The target is a eukaryotic U-box domain-containing protein: EPPDDFFCPITTEVMSEPVMAADGQSYERSAIERWLATKSTSPLTGEALENTGLFPNYSLRRMIRQWQE

The starting nanobody, numbered sequentially along the chain, is: EVQLVESGGGLVQAGGSLRLFCAASGFKHRPRNVAWLRQAPGKRREWVADIRFADVTKYADSVKDRFTISRDNAKNTVSLQMNSLKPEDTAIYFCARALDLYDLVLGDFDEAIDYWGQGTQVTVSS

A model of the two together, with the target as the first chain:
Amino acid sequence: EPPDDFFCPITTEVMSEPVMAADGQSYERSAIERWLATKSTSPLTGEALENTGLFPNYSLRRMIRQWQE
Amino acid sequence: EVQLVESGGGLVQAGGSLRLFCAASGFKHRPRNVAWLRQAPGKRREWVADIRFADVTKYADSVKDRFTISRDNAKNTVSLQMNSLKPEDTAIYFCARALDLYDLVLGDFDEAIDYWGQGTQVTVSS
Repeated sequence: EPPDDFFCPITTEVMSEPVMAADGQSYERSAIERWLATKSTSPLTGEALENTGLFPNYSLRRMIRQWQE
Repeated sequence: EVQLVESGGGLVQAGGSLRLFCAASGFKHRPRNVAWLRQAPGKRREWVADIRFADVTKYADSVKDRFTISRDNAKNTVSLQMNSLKPEDTAIYFCARALDLYDLVLGDFDEAIDYWGQGTQVTVSS
């Protein structure tokens, strides 16, 4: 069972392109982009996000890929 | 086969308590966004509570302070402790895996949920 940190809270699947949102959580890029197209809240907590910026989480992506090998 | 199976329903007098359980089986990965919904006779389904990643919990205003959702990852179960029950809590209670919890609260269950249990009846007599 993969660690919980590897799963996207939106899709409930292991992420392939994790990006960090303003709530400090990482999500699958395509899922959080779709979410933010119509919403400005955290998918996890429902609280308003301070901004809609997304930053690639390269260290998490590396850890996920190493776990899958 | 992927399944969510509810249990713990029954008949209880007003003011009483019940604990519902939802057991997950057959999923590739254990469900992490799990919700309880209920449907009273003649009414549409309504969201009751959900538990998410990092054990974040949310409750409908109508059950806040009376119901507690919790999770036991070792047993792959989610439970709903229901205290101070009222006749208006009478309903079939469904366990569900939720994908989009914001849409779940807005009542868009087709978008929000991808797996449902069969439901368990809770009847609160006055």

Every structure and binding outcome described here comes from computation rather than experiment.

## Step 1: R30Y

The predicted verdict on R30Y is neutral. In the binder's CDR1 loop, Arg30 forms a salt bridge with target Asp4, whereas tyrosine only grazes target Glu1. A new salt bridge appears between binder Asp100 and target Arg34, which may offset the loss. The starting design remains the template, the best design so far, on which the next edit is made.

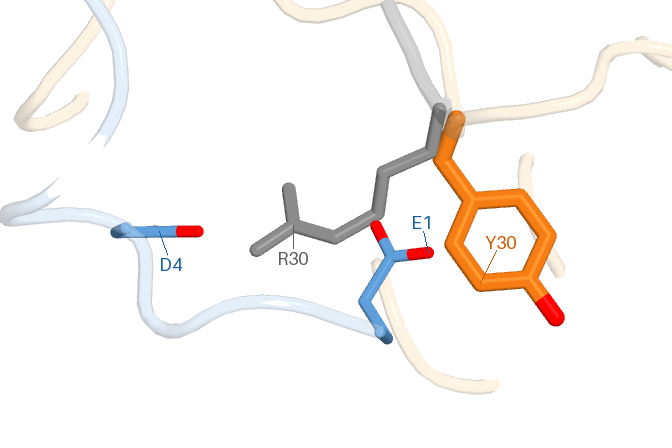
R30Y beside target Glu1 and Asp4, with the old side chain in gray, the new one in orange and target residues in blue. Here and below, any dashes link polar atoms that lie close in one sampled model; the text follows the consensus of the predictions, so the two can differ.

## Step 2: F53L

In the F53L variant, predicted binding is stronger than in the template. Phe53, in CDR2, rests against target Phe7, Cys8 and Pro9, and leucine trades the Cys8 contact for one with Asp4. Binder Arg32 also gains a hydrogen bond to the backbone of target Pro2, and binder Asp100 pairs with target Arg34. The smaller hydrophobic side chain may let the surfaces settle together more closely. F53L is carried forward.

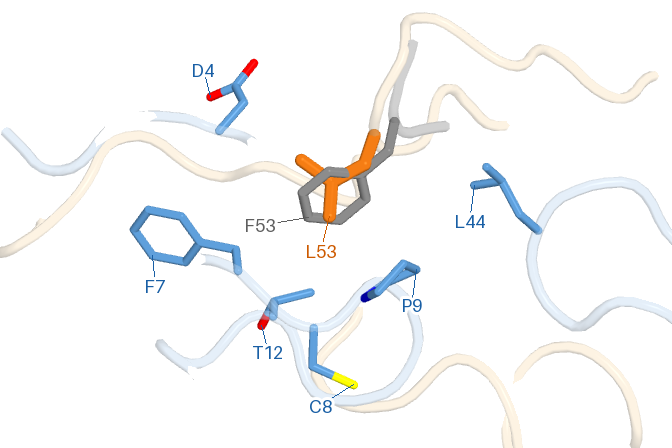
F53L among target Asp4, Phe7, Cys8 and Pro9.

## Step 3: D100I

Carrying D100I, the binder is predicted to bind less well than the template. Isoleucine at this CDR3 position has no charge to offer target Arg34 and only brushes target Ile10. Hydrogen bonds also disappear from binder His29, Arg52 and Leu101, one in each CDR, suggesting that the salt bridge helps position the whole nanobody. Asp100 stays.

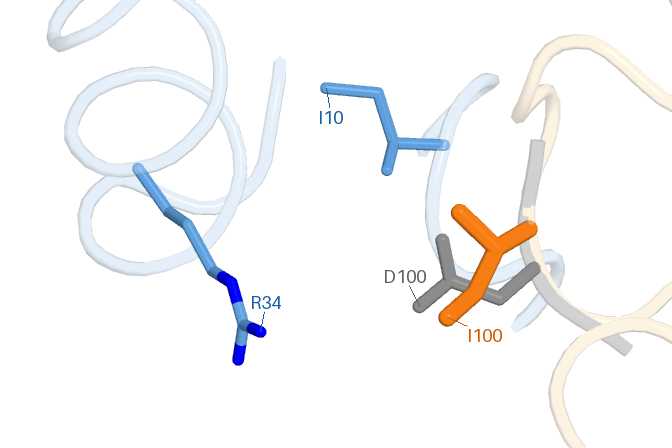
D100I with target Ile10 and Arg34.

## Step 4: R52K

For R52K, the computed verdict is a large loss. Arg52, in CDR2, hydrogen-bonds to the backbone of target Pro43 and Leu44. The lysine variant cannot be placed reliably on the target, so its contacts are unknown. Since the charge is conserved, the likely issue is geometry: arginine's broad guanidinium group can span neighbouring carbonyls more readily than lysine's single amine. The edit is dropped.

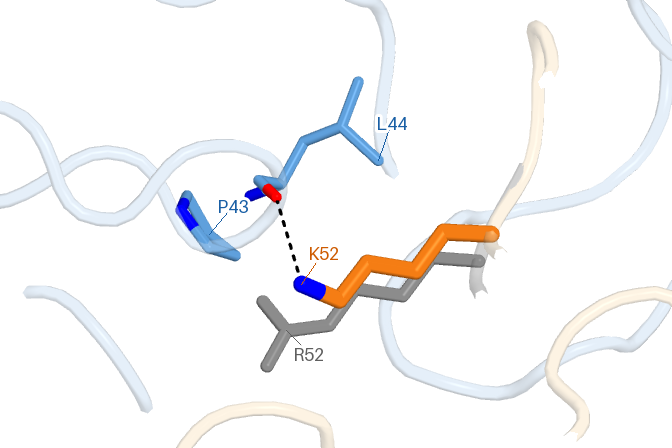
R52K near target Pro43 and Leu44.

## Step 5: K58Y

In the K58Y variant, modelled binding is weaker than in the template. Lys58, in CDR2, lies against target Thr45 and hydrogen-bonds to its backbone. Tyrosine extends both kinds of contact across target Leu44, Thr45 and Gly46, but binder Arg52 loses its hydrogen bond to Leu44. The ring may be gaining its contacts at the expense of a more valuable one. Lys58 is retained.

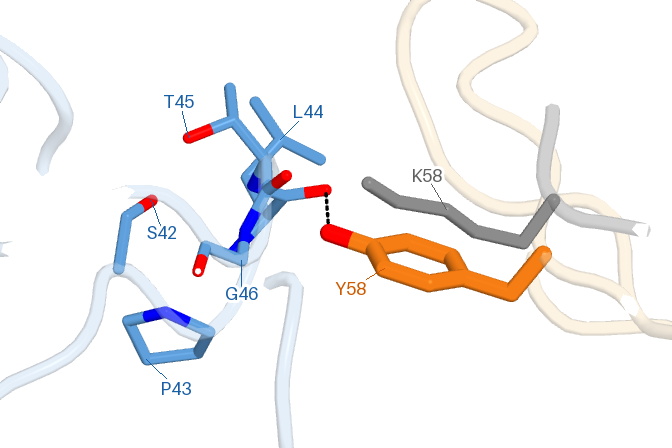
K58Y along the target stretch from Ser42 to Gly46.

## Step 6: D100Y

With D100Y, the binder's predicted affinity falls below the template's. The tyrosine settles against target Ile10, but the salt bridge to target Arg34 is gone. Binder Leu101 loses both its packing and its backbone hydrogen bond with Ile10, and binder Arg52 lets go of target Pro43. The ring seems to displace a useful neighbour without replacing the charge pair, and the template is unchanged.

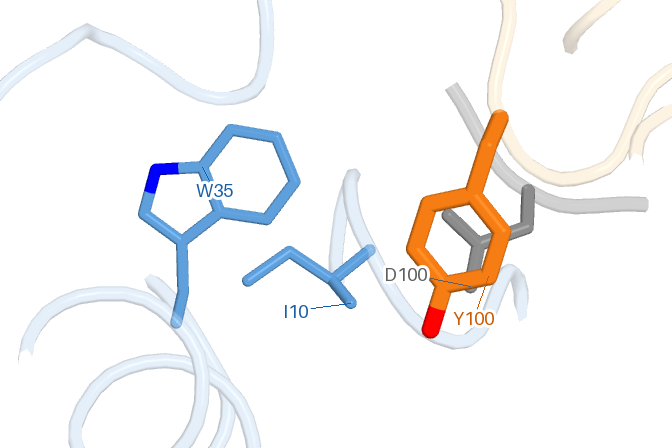
D100Y with target Ile10 and Trp35, the old binder laid onto the new pose.

## Step 7: H29Y and L101W

The predicted verdict on H29Y with L101W is a loss. In CDR1, Tyr29 still lies against target Pro2 and Phe7 but lacks histidine's hydrogen bond to target Glu1. In CDR3, Trp101 gives up leucine's hold on target Ile10 and merely skims target Pro9 and Pro43. Nearby CDR3 residues also lose contacts with target Arg34 and Trp35. Either edit could be responsible, and neither is kept.

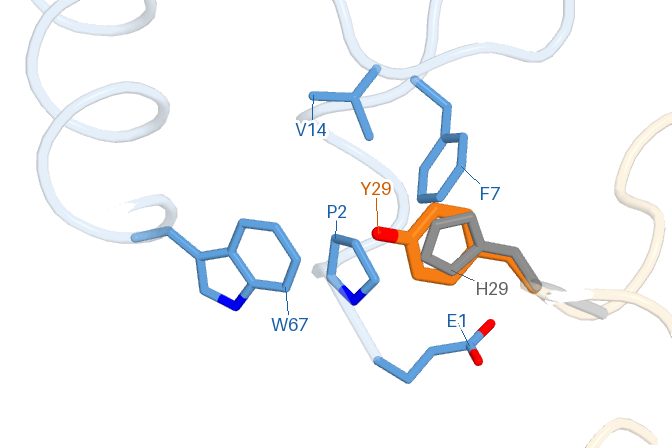
H29Y near target Glu1, Pro2 and Phe7.

## Step 8: A54Y

In the A54Y variant, predicted binding is far stronger than in the template. Ala54, in CDR2, scarcely reaches target Leu44. Tyrosine packs against that leucine and adds a hydrogen bond to target Asp5. A ring tipped with a hydroxyl appears well suited to a spot with both hydrophobic and acidic neighbours, outweighing a lost contact between binder Val105 and target Trp35. A54Y joins F53L in the template.

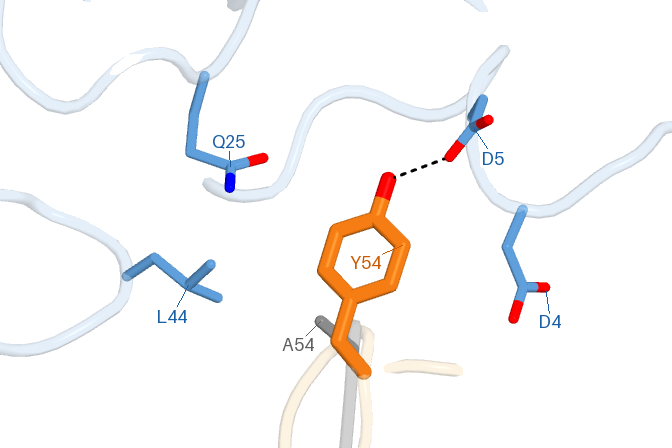
A54Y among target Asp4, Asp5, Gln25 and Leu44.

## Step 9: R32E

Carrying R32E, the binder is expected to bind far less well than the template. Arg32, in CDR1, forms salt bridges with target Glu1 and Asp4, hydrogen-bonds to the backbone of target Pro2, and leans on target Phe7 and Thr12. The variant yields no dependable model of the complex, plausibly because glutamate puts a negative charge beside two acidic residues. Arg32 stays.

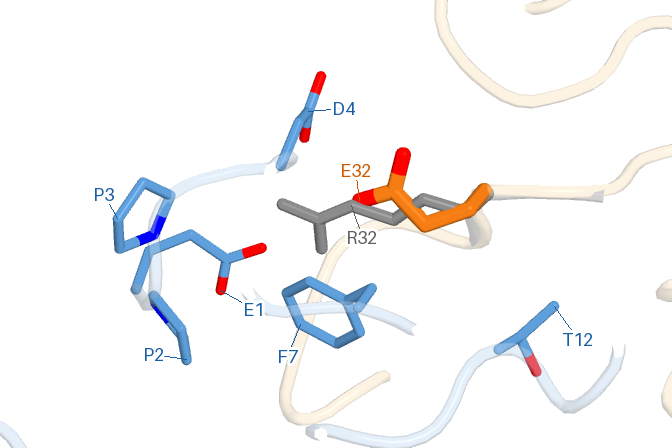
R32E near target Glu1, Pro2, Asp4 and Phe7, the variant laid onto the earlier design's pose.

## Step 10: N33Q and K58W

For N33Q with K58W, the computed verdict is a loss. In CDR1, Gln33 keeps the contact with target Thr12 but loses asparagine's hydrogen bond to the backbone of target Pro9. Binder Trp58 covers target Leu44 through Gly46 and bonds to the Leu44 backbone, while binder Arg52 loses its own bond there, as in step 5. Added contacts from binder Leu99 and Val105 apparently do not compensate. The edits' effects cannot be separated, and both are dropped.

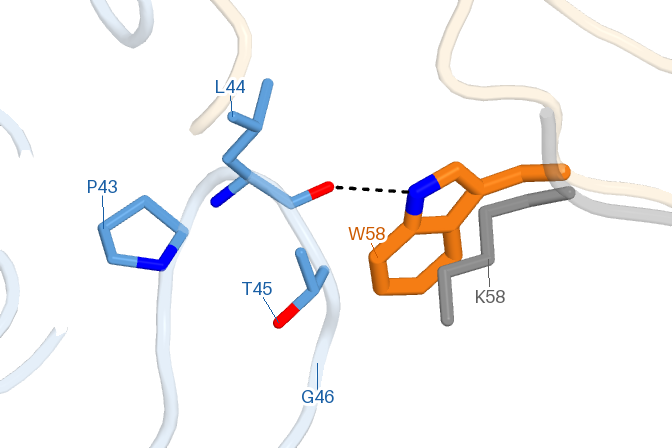
K58W beside target Pro43, Leu44, Thr45 and Gly46.

## Step 11: L99K and L106N

In the variant with L99K and L106N, modelled binding is stronger than in the template. Both edits lie in CDR3. Lys99, like the leucine before it, makes only glancing contact around target Ile10 and Thr11. Asn106 turns a faint contact with target Lys39 into a hydrogen bond, and binder Val105 returns to target Trp35. A polar partner for Lys39 is a plausible explanation, but neither edit is tested alone. Both enter the template.

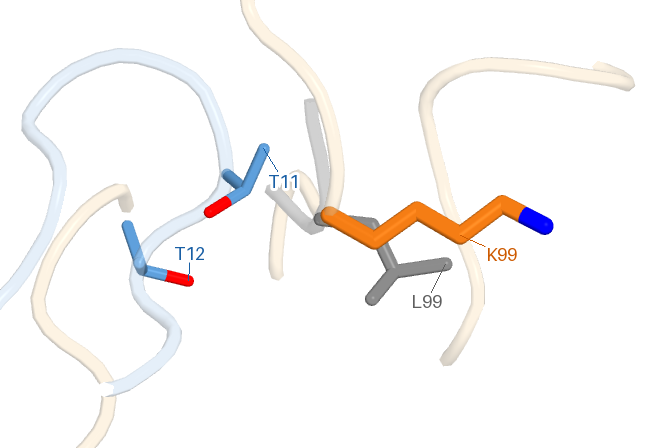
L99K next to target Thr11 and Thr12.

## Step 12: N33Y

With N33Y, the binder's predicted affinity drops far below the template's. Tyrosine preserves asparagine's hydrogen bond to the backbone of target Pro9 and its contact with target Thr12, and adds packing against Pro9. Elsewhere, binder Arg32 loses touch with target Thr12 while binder Leu101 meets target Pro43. These contacts do not explain so large a drop. Asn33 is retained.

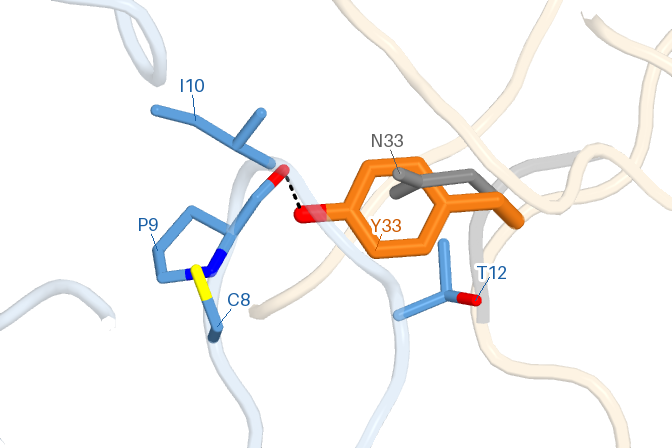
N33Y among target Cys8, Pro9, Ile10 and Thr12.

## Step 13: R32W and Y102K

The predicted verdict on R32W with Y102K is a large loss, with no trustworthy arrangement of the complex. Tryptophan cannot reproduce the salt bridges from binder Arg32 to target Glu1 and Asp4. In CDR3, Tyr102 nestles against target Arg34, Trp35 and Lys39 and hydrogen-bonds to target Thr38, so lysine would bring a positive charge to an already basic patch. Both edits could hurt, and neither is kept.

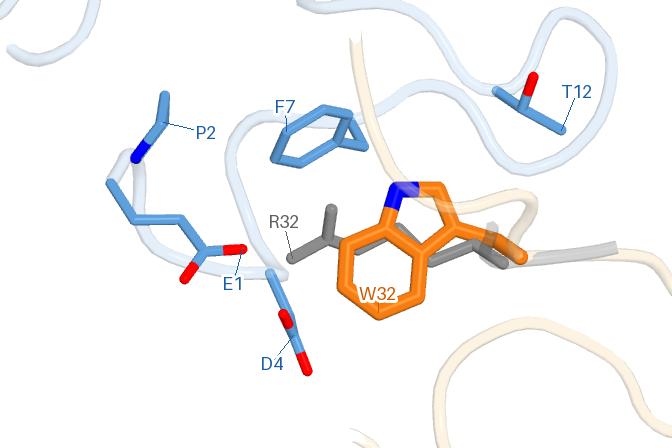
R32W with target Glu1, Pro2, Asp4, Phe7 and Thr12.

## Step 14: R30Y and D100L

In the variant with R30Y and D100L, computed binding is far weaker than in the template. Binder Tyr30 keeps a backbone hydrogen bond to target Glu1 but forfeits arginine's salt bridges to Glu1 and Asp4. Binder Leu100 cannot pair with target Arg34, and binder Tyr102 and Val105 lose contacts on the same target helix. Steps 1, 3 and 6 make D100L the likelier cause, although R30Y was neutral only in an earlier template. Both edits are dropped.

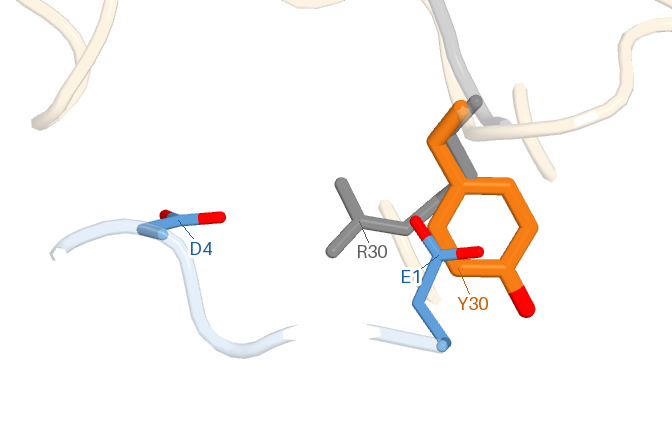
R30Y alongside target Glu1 and Asp4.

## Step 15: Y102W

Carrying Y102W, the binder is predicted to bind less well than the template. Tryptophan sits against target Arg34, Trp35 and Lys39 just as tyrosine does, but makes no hydrogen bond to target Thr38. Binder Arg32 also loses its contact with target Thr12. This suggests that the site rewards tyrosine's hydroxyl as well as its ring. Tyr102 stays.

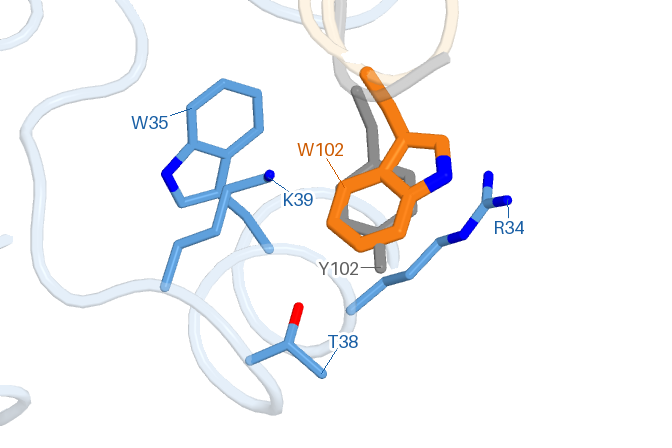
Y102W with target Arg34, Trp35, Thr38 and Lys39.

## Step 16: Y54W and D100Y

For Y54W with D100Y, the computed verdict is a large loss. Binder Trp54 rests against target Asp4 and Asp5 and hydrogen-bonds to target Gln25, giving up tyrosine's bond to Asp5 and its packing against target Leu44. Binder Tyr100 lacks the salt bridge to target Arg34, and binder Arg32, Asn33 and Tyr102 also lose contacts. D100Y is already unfavorable in step 6, so the share due to Y54W is uncertain. Neither edit is kept.

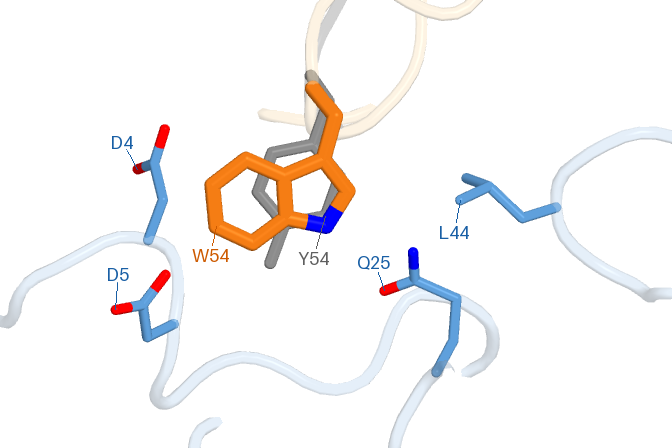
Y54W among target Asp4, Asp5, Gln25 and Leu44.

## The final design and what the target wants

The best design overall comes from step 11. It carries F53L, A54Y, L99K and L106N, has a confidently modelled interface, and is predicted to bind far better than the starting nanobody.

Its sequence is: EVQLVESGGGLVQAGGSLRLFCAASGFKHRPRNVAWLRQAPGKRREWVADIRLYDVTKYADSVKDRFTISRDNAKNTVSLQMNSLKPEDTAIYFCARAKDLYDLVNGDFDEAIDYWGQGTQVTVSS

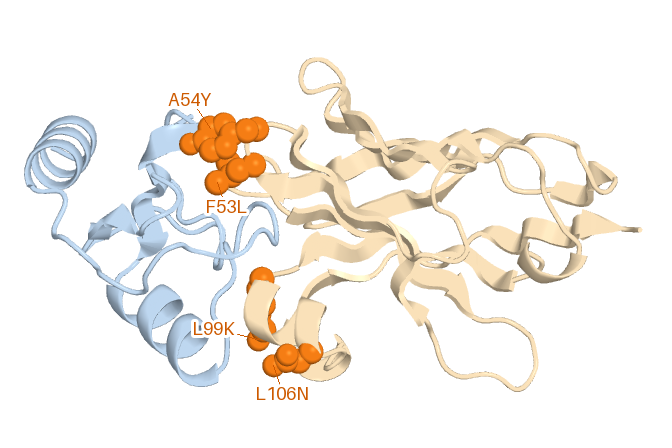
The final complex, with the target in pale blue, the binder in pale orange and the side chains that differ from the start as orange spheres.

In CDR1, the predictions favor positive charge facing the target's acidic Glu1 and Asp4. Binder Arg32 looks central, while Arg30 appears more replaceable. At binder position 33, a compact asparagine bonded to the target's Pro9 backbone fares much better than tyrosine.

In CDR2, they favor arginine at 52 to hold the target's Pro43 and Leu44 backbone, leucine over phenylalanine at 53, and tyrosine at 54 to reach both target Asp5 and Leu44. Lysine at 58 engages target Thr45 while leaving Arg52's bonds intact.

In CDR3, they favor aspartate at 100 opposite target Arg34 and tyrosine at 102 against the target's Trp35 and Thr38. The best design also places binder Leu101 on target Ile10 and binder Asn106 by target Lys39, though neither position is tested alone.

The predictions argue against reversing the binder's charge at 32, replacing the acid at 100 with a hydrophobic or aromatic residue, and putting large rings at 33 or 58. Even lysine at 52 or tryptophan at 102 lowers predicted binding, which suggests that this target wants precisely placed hydrogen bonds and charge pairs more than extra bulk.